Tuning a minibinder against an ADP-ribosylglycohydrolase family protein

The target was an ADP-ribosylglycohydrolase family protein from Paenibacillaceae, with this sequence: MHAIGRRFLQWFESKPKDVGNIIRHVLGKFDGNWFEAALLADLDLGQSAGNGSLMRCLPVALCYPELGDVERVSRIQSKMTHYDERCSQVCEAYNRIAFRILNHNEAIKDAIEAEIRQTGYESSLYAEPNCEPSGFVVHTFRWVLHILMTSNSFEEVVQKAANLGGDADTIAAIAGGLAGVYYGYNGIPERYSSQIIMKDRLHVASCRIHDWRNELGRS

The starting design was a 69-residue minibinder: MDFDNLDETEYSVFLLDIFAPFARQFKKENPDDDGGDDDTIESLVERMIKVENDPEVLDFLEDYLDYLR

Predicted complex (target, then binder):
Amino acid sequence: MHAIGRRFLQWFESKPKDVGNIIRHVLGKFDGNWFEAALLADLDLGQSAGNGSLMRCLPVALCYPELGDVERVSRIQSKMTHYDERCSQVCEAYNRIAFRILNHNEAIKDAIEAEIRQTGYESSLYAEPNCEPSGFVVHTFRWVLHILMTSNSFEEVVQKAANLGGDADTIAAIAGGLAGVYYGYNGIPERYSSQIIMKDRLHVASCRIHDWRNELGRS
Amino acid sequence: MDFDNLDETEYSVFLLDIFAPFARQFKKENPDDDGGDDDTIESLVERMIKVENDPEVLDFLEDYLDYLR
Repeated sequence: MHAIGRRFLQWFESKPKDVGNIIRHVLGKFDGNWFEAALLADLDLGQSAGNGSLMRCLPVALCYPELGDVERVSRIQSKMTHYDERCSQVCEAYNRIAFRILNHNEAIKDAIEAEIRQTGYESSLYAEPNCEPSGFVVHTFRWVLHILMTSNSFEEVVQKAANLGGDADTIAAIAGGLAGVYYGYNGIPERYSSQIIMKDRLHVASCRIHDWRNELGRS
Repeated sequence: MDFDNLDETEYSVFLLDIFAPFARQFKKENPDDDGGDDDTIESLVERMIKVENDPEVLDFLEDYLDYLR
């Protein structure tokens, strides 16, 4: 776990420009154990279910070839800064959706419906959330789900998220992550309708994901 | 995930997950508790032991304190 945790930190340390209140508090308490510092920060703040771990979790679904590892690592990476179980559960659900798209070629709306059924978020798929688009992870995830279910292109997802107000930039990044996985893979412009061009892009994407997974599995 | 290093880290998180509900309940019952900026899980456990009356919870907290040392 220490070696895996260090690799995740290296991947997630690209740009910590807006680390949020919970992450800043965890860093202030850090004494060599991420999880202990995260729990102490959670206890001090009382209501510290920010969306920072959700914003960063997608690479786990891209890098781990086995669903069990995706689930486990999604929860653990969240607990390194956000000990609140709601953050861990949302990260896991988000990455299960990504896993379905990447590994089972499911349509994004079908993947969302399958993972969100019976989770308490189901109403947000079909009706506008009755909450502010805030940095609270539950609010963030409800708006992300709703935007994805009511959009039909990457551009539509980003535009709707940008128009929300509140924590719109973060919601756009999170919704854009899943939209990018699905619509980027399947949204090749129609002027490249040749089966050869489409086949090449699919083959290259599959090879890169496969190589990445093999390297992690060997670690 | 059956490698020794992963088991040790996962075991520490497992224990912390068992501990967390007791710590949250303690904070609810003791809203004036303040370990300050230098607080640690070890120090928190020590404060919890001083006020805990349930012998089974006390046994866990004392074992957990030994694990943390």

The site on the target was mostly helical. One stretch offered the hydrophobic Phe35, Leu39, Leu40 and Leu43, mixed with Glu36 and Asp42. Another offered Val73 and Ile76 between the positive charges of Arg72 and Lys79, with Tyr83 in a loop beyond. The binder met this surface mainly with its first helix.

Every structure and outcome you will meet here was computed, and none was tested at the bench. Each mutant was compared with the baseline, meaning the best design up to that point.

We begin with V13I, in the binder's first helix, where Val13 rested against the target's Phe35. Introduced into the binder, it left predicted affinity about the same. Isoleucine kept Phe35 and also reached the target's Ile76, so there seemed to be room for an extra carbon, though little reward. The baseline stayed.

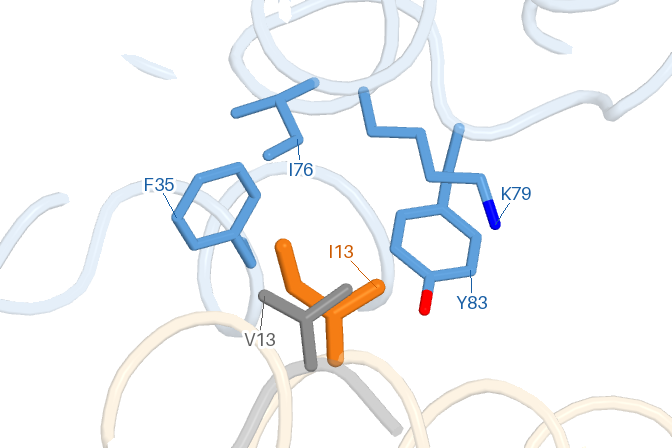
V13I near the target's Phe35, Ile76, Lys79 and Tyr83, with the old side chain gray, the new one orange and target residues blue. Throughout, dashed lines are the polar contacts of just the one model drawn; the discussion ignores those that don't recur across predictions.

The next mutant combined E10L and L16H. Glu10 had formed a salt bridge with the target's Arg72, while Leu16 lay against its Phe35, Glu36, Leu39 and Tyr83. Predicted binding trailed far behind the baseline, and the model could not place the binder reliably. Losing a charge pair and putting a polar ring on a greasy patch were both plausible causes.

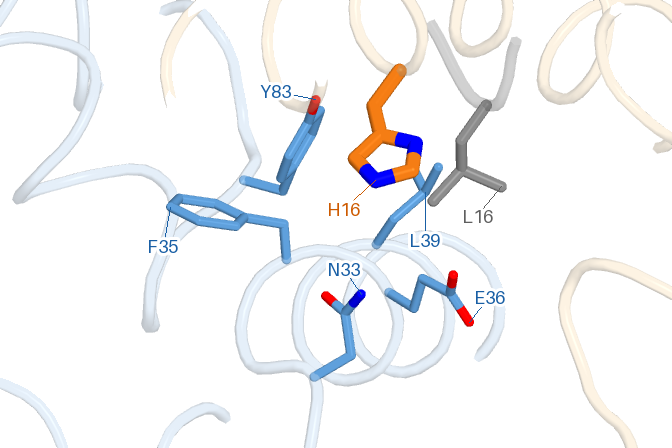
L16H near the target's Phe35, Glu36, Leu39 and Tyr83.

I18K changed a first-helix residue that had no stable contact with the target. With it, the binder was predicted to bind more tightly, and this became the baseline. Lysine made no stable contact either, so the interface did not explain the gain. Perhaps a positive charge suited an exposed spot on this very acidic binder.

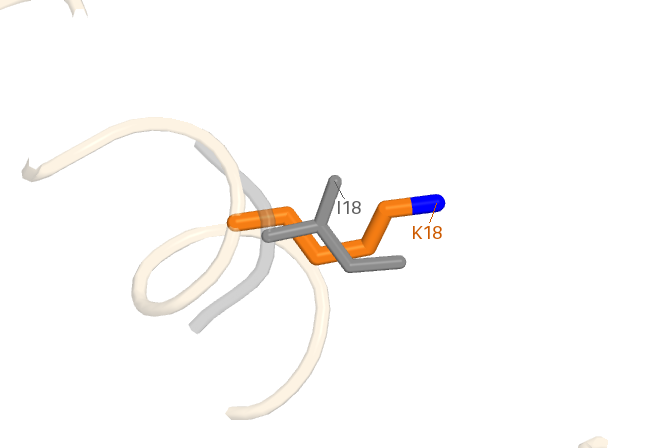
I18K, with no target residue close enough to draw.

Then came D17N with K27I. Asp17 had paired with the target's Lys79 and hydrogen-bonded to its Tyr83, but also sat near its like-charged Glu85. Lys27 leaned on the target's Leu43. For this mutant, predicted binding persisted essentially unchanged, and the baseline held. In a shifted pose, Asn17 kept the Tyr83 hydrogen bonds and Ile27 kept Leu43. Removing the charge gave up an attraction and a repulsion, which may have cancelled.

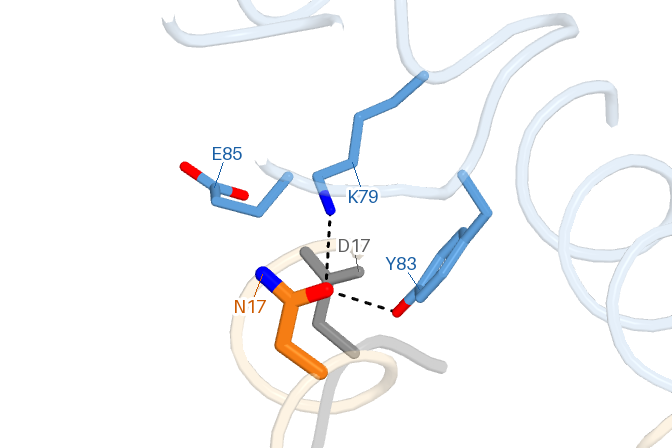
D17N near the target's Lys79, Tyr83 and Glu85.

V13I returned, now alongside Lys18, with Val13 still resting on the target's Phe35. The mutant showed about the same computed binding as the baseline. Again isoleucine extended to the target's Ile76 without a clear benefit, and it was not kept.

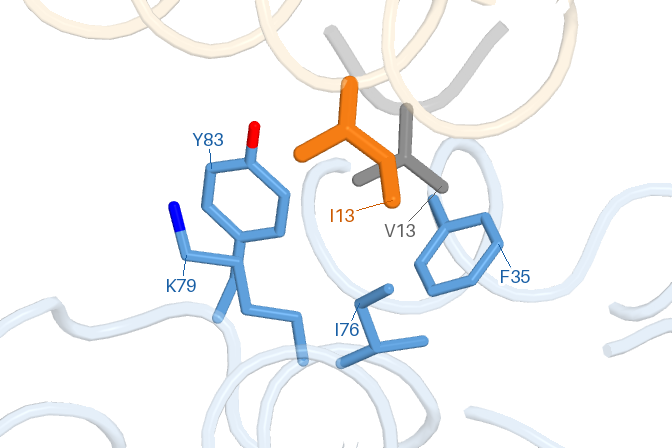
V13I near the target's Phe35, Ile76, Lys79 and Tyr83.

R24Y was paired with I41N. Arg24 had made a salt bridge to the target's Asp42 and touched its Leu43, while Ile41, in the binder's second helix, lay on the target's Glu36 and Leu40. Together, the changes greatly decreased predicted affinity. Tyr24 touched Leu39 and Leu43 but offered Asp42 a hydrogen bond in place of a charge pair, and Asn41 lost Leu40. Either the missing charge or the lost hydrophobic cover could have been responsible.

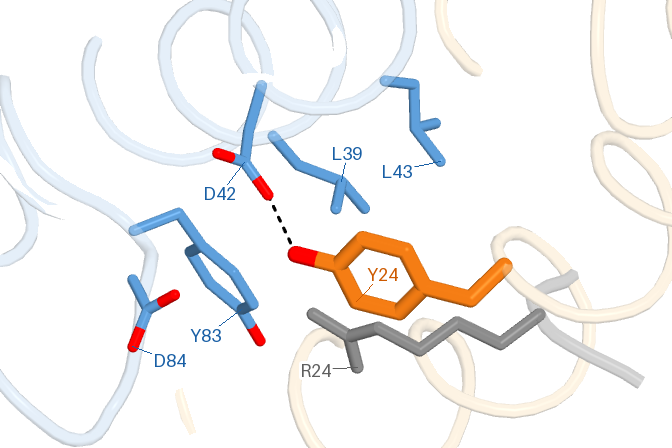
R24Y near the target's Leu39, Asp42, Leu43 and Tyr83.

Now consider T9D with D17A. Thr9 had touched the target's Phe35, and Asp17 still engaged its Lys79 and Tyr83, close to Glu85. The pair gave an improved predicted affinity and became the baseline. Asp9 touched both Phe35 and Ile76, whereas Ala17 only grazed Tyr83. Elsewhere, the binder's Phe3 gained the target's Val73, and its Leu6 gained Arg72 and Ile76. That new packing may have outweighed the lost polar contacts, although neither substitution could be credited alone.

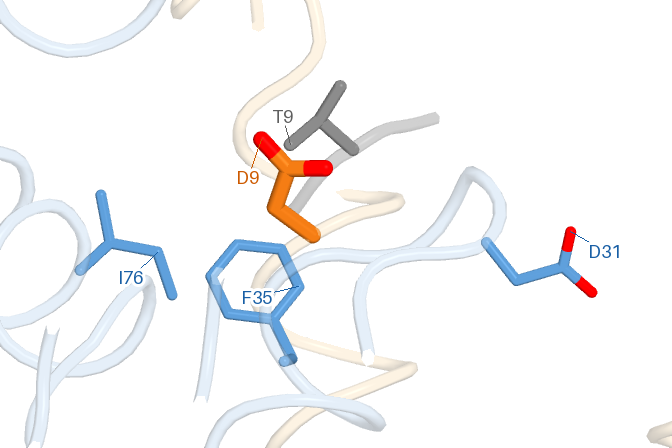
T9D near the target's Asp31, Phe35 and Ile76.

L6W and I41W followed. Leu6 now sat against the target's Arg72, Val73 and Ile76, and Ile41 against its Glu36, Leu39 and Leu40. Modelled binding fell far short of the baseline, with no trustworthy placement of the binder. Tryptophan is hydrophobic too, but was probably too bulky for at least one of these spots.

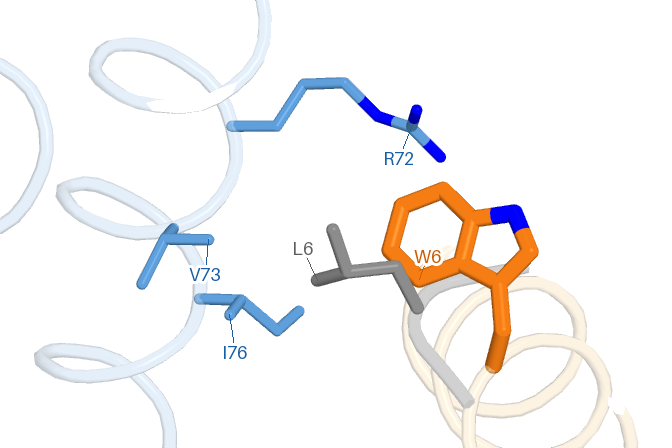
L6W near the target's Arg72, Val73 and Ile76, with the mutant laid onto the earlier design's pose.

Another mutant joined L6E to A20W. Leu6 had the same neighbors, and Ala20 lay against the target's Leu39 and Tyr83. The binder was predicted to hold the target far more loosely, and again no dependable pose emerged. Glutamate may have been a poor partner for Val73 and Ile76 despite the nearby arginine, or tryptophan may have overfilled the space that alanine occupied.

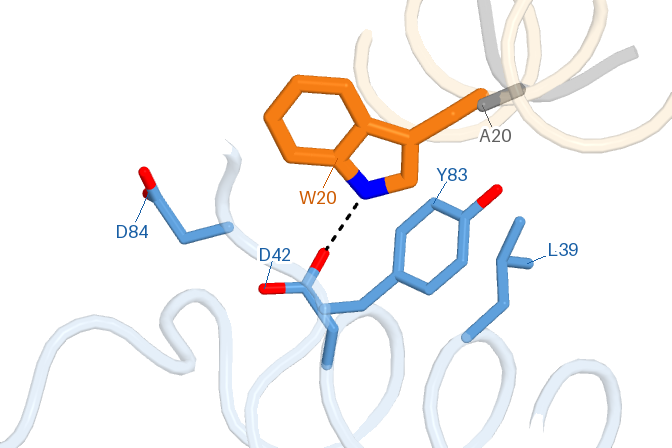
A20W near the target's Leu39, Asp42, Tyr83 and Asp84.

E10N was tested alone, at the glutamate that paired with the target's Arg72. Predicted binding deteriorated sharply. Asn10 found no lasting partner, the pose moved, and the binder's Leu6 lost Arg72 while its Asp9 lost Phe35 and Ile76. Asparagine is shorter and uncharged, so this single change suggested that the salt bridge anchored this end of the helix.

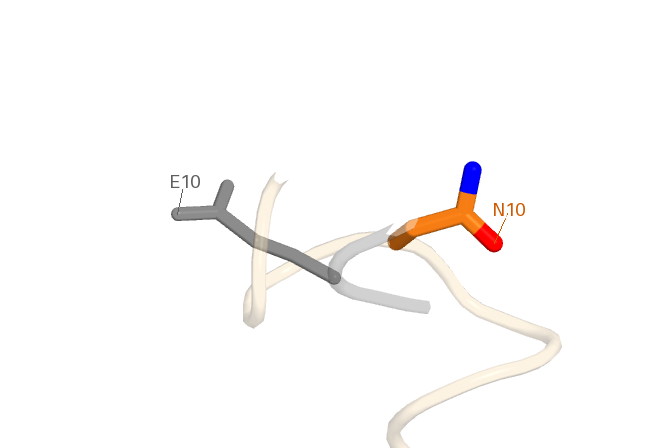
E10N, with the old binder laid onto the new pose and no target residue close enough to draw.

E10Y came with F19V, replacing that same partner of Arg72 and a phenylalanine that rested on the target's Leu39. The mutant showed greatly reduced binding in the prediction. Tyr10 only brushed Arg72, and the smaller Val19 no longer held Leu39. As the pose shifted, the binder's Asp7 also lost its own salt bridge to Arg72. This fitted a need for negative charge at position 10, though the smaller residue at 19 may have contributed.

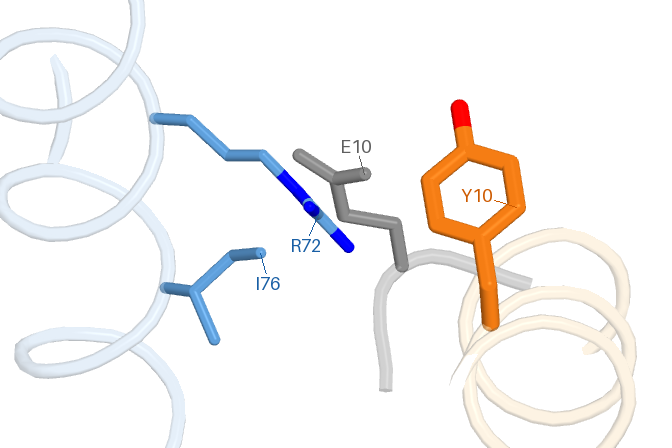
E10Y near the target's Arg72 and Ile76.

Next were V13F and I41V. In this baseline, Val13 touched the target's Phe35, Ile76 and Lys79, while Ile41 covered its Glu36, Leu39 and Leu40. The changes lowered predicted affinity by a wide margin. Phe13 lost Ile76, Val41 lost Leu39, and the binder moved, loosening the contacts of its Phe3 and Leu6. The ring may have been too large where isoleucine had fitted, or the valine too short.

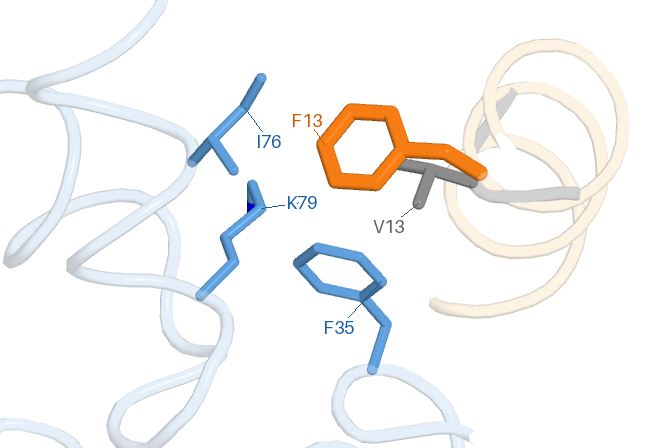
V13F near the target's Phe35, Ile76 and Lys79, with the old binder laid onto the new pose.

F3L and D37E both fell in binder loops. Phe3 had lain on the target's Val73 and Ile76, and Asp37 had skimmed its Gly28 and Lys29. Predicted affinity was roughly conserved, and the baseline remained. Leu3 settled on the target's Tyr64 and Asp69 instead, and Glu37 made a backbone hydrogen bond with Lys29. These loops seemed able to accommodate conservative changes.

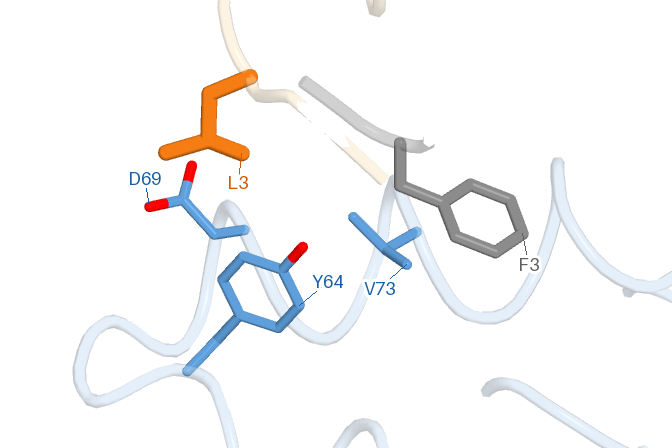
F3L near the target's Tyr64, Asp69 and Val73, with the old binder laid onto the new pose.

F3Y was combined with S12F, changing the same phenylalanine and a serine that made only glancing contact with the target's Asn33 and Phe35. Computed binding trailed that of the baseline. Tyr3 moved to the target's Tyr64 and Asp69, and Phe12 pressed against Asn33 and Phe35, while the binder's Leu16 lost the target's Glu36. Since leucine had made the same move without a penalty, the tyrosine hydroxyl or the bulk at position 12 was a likelier cause.

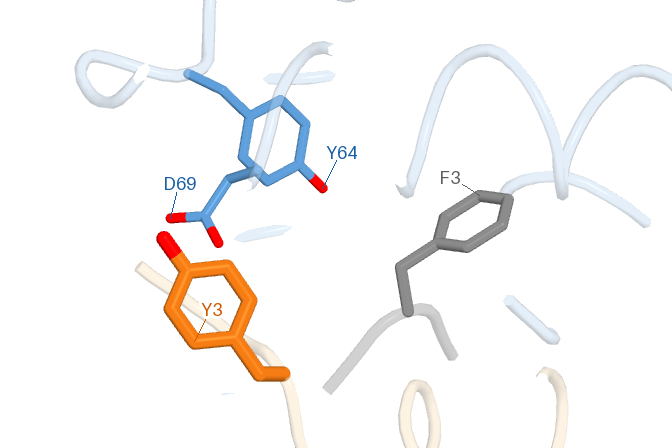
F3Y near the target's Tyr64 and Asp69, with the old binder laid onto the new pose.

In the D7W and K27I mutant, the residues replaced were an aspartate paired with the target's Arg72 and a lysine lying on its Leu43. The binder was expected to bind much more loosely. Ile27 kept Leu43, but Trp7 traded the salt bridge for the target's Ile76, which the binder's Leu6 and Asp9 lost as the pose changed. K27I had appeared in a neutral mutant earlier, so suspicion fell mainly on the tryptophan.

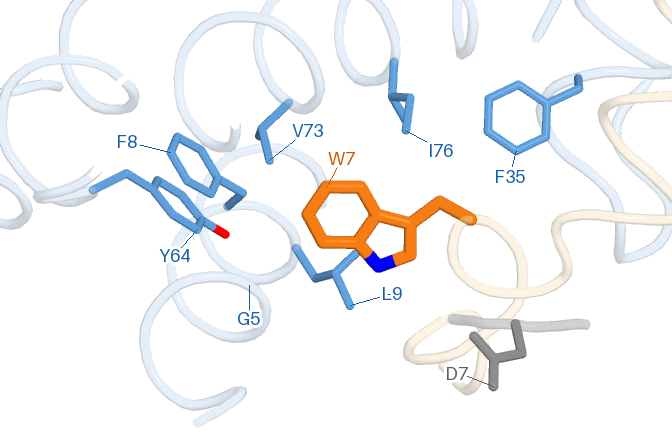
D7W near the target's Phe35, Tyr64, Val73 and Ile76, with the old binder laid onto the new pose.

S12Q revisited the serine at the fringe of the target's Asn33 and Phe35. Predicted binding stayed about level, and so the baseline stood. Glutamine hydrogen-bonded to Asn33 and touched Phe35. At an interface edge, such a bond may simply replace one with water.

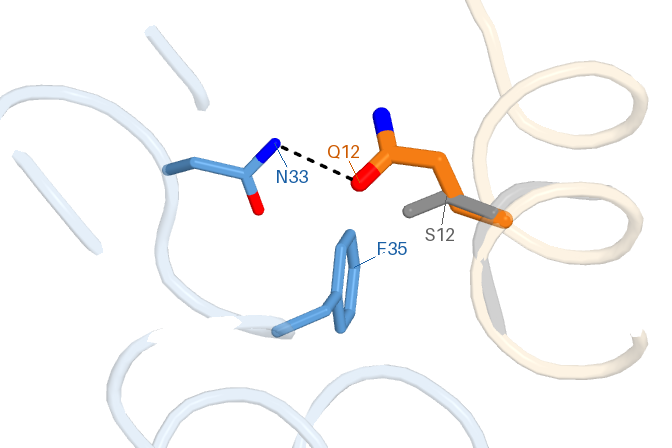
S12Q near the target's Asn33 and Phe35.

V13I was then combined with R24K. Val13 touched the target's Phe35, Ile76 and Lys79, and Arg24 paired with its Asp42. The mutant showed improved predicted binding and became the baseline. Ile13 kept the same neighbors, while Lys24 preserved the salt bridge and also lay against the target's Leu43. V13I had been neutral alone, which hinted at the lysine, but those tests used earlier baselines, so the credit remained uncertain.

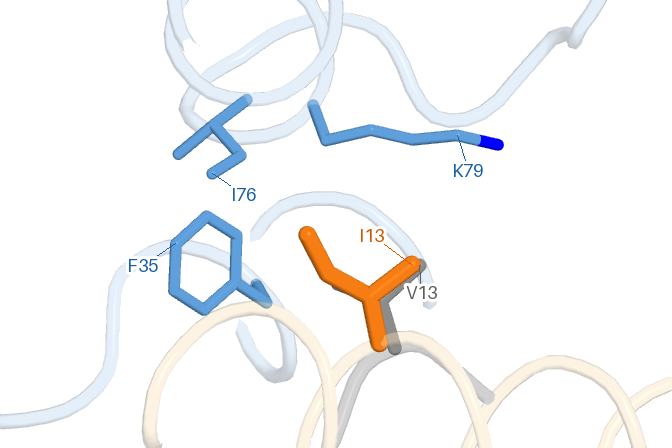
V13I near the target's Phe35, Ile76 and Lys79.

That mutant was the best overall. It carried T9D, V13I, D17A, I18K and R24K, had a confidently modelled interface, and was predicted to bind far better than the starting design: MDFDNLDEDEYSIFLLAKFAPFAKQFKKENPDDDGGDDDTIESLVERMIKVENDPEVLDFLEDYLDYLR

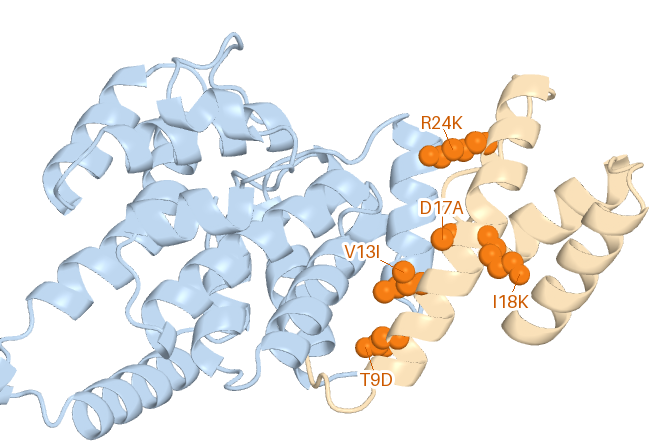
The final complex, with the target pale blue, the binder pale orange and the side chains that differ from the start as orange spheres.

So what did this target want? The predictions favored hydrophobic side chains of well-matched size: the binder's Leu6 and Ile13 around the target's Ile76, and its Leu16, Phe19, Ala20 and Ile41 around the target's Leu39, with Ile13 and Leu16 also covering Phe35. They favored charge pairs on either side, with Glu10 and probably Asp7 facing the target's Arg72, and a positive residue at position 24 facing its Asp42. Lysine was preferred at position 18, away from the target, while the salt bridge from position 17 was dispensable.

The clearest thing to avoid was removing the acid at position 10. The predictions also disfavored mutants with large aromatics at positions 6, 7, 13 or 20, polar residues at 6 or 16, or replacements for Ile41, although each of those came paired with another substitution.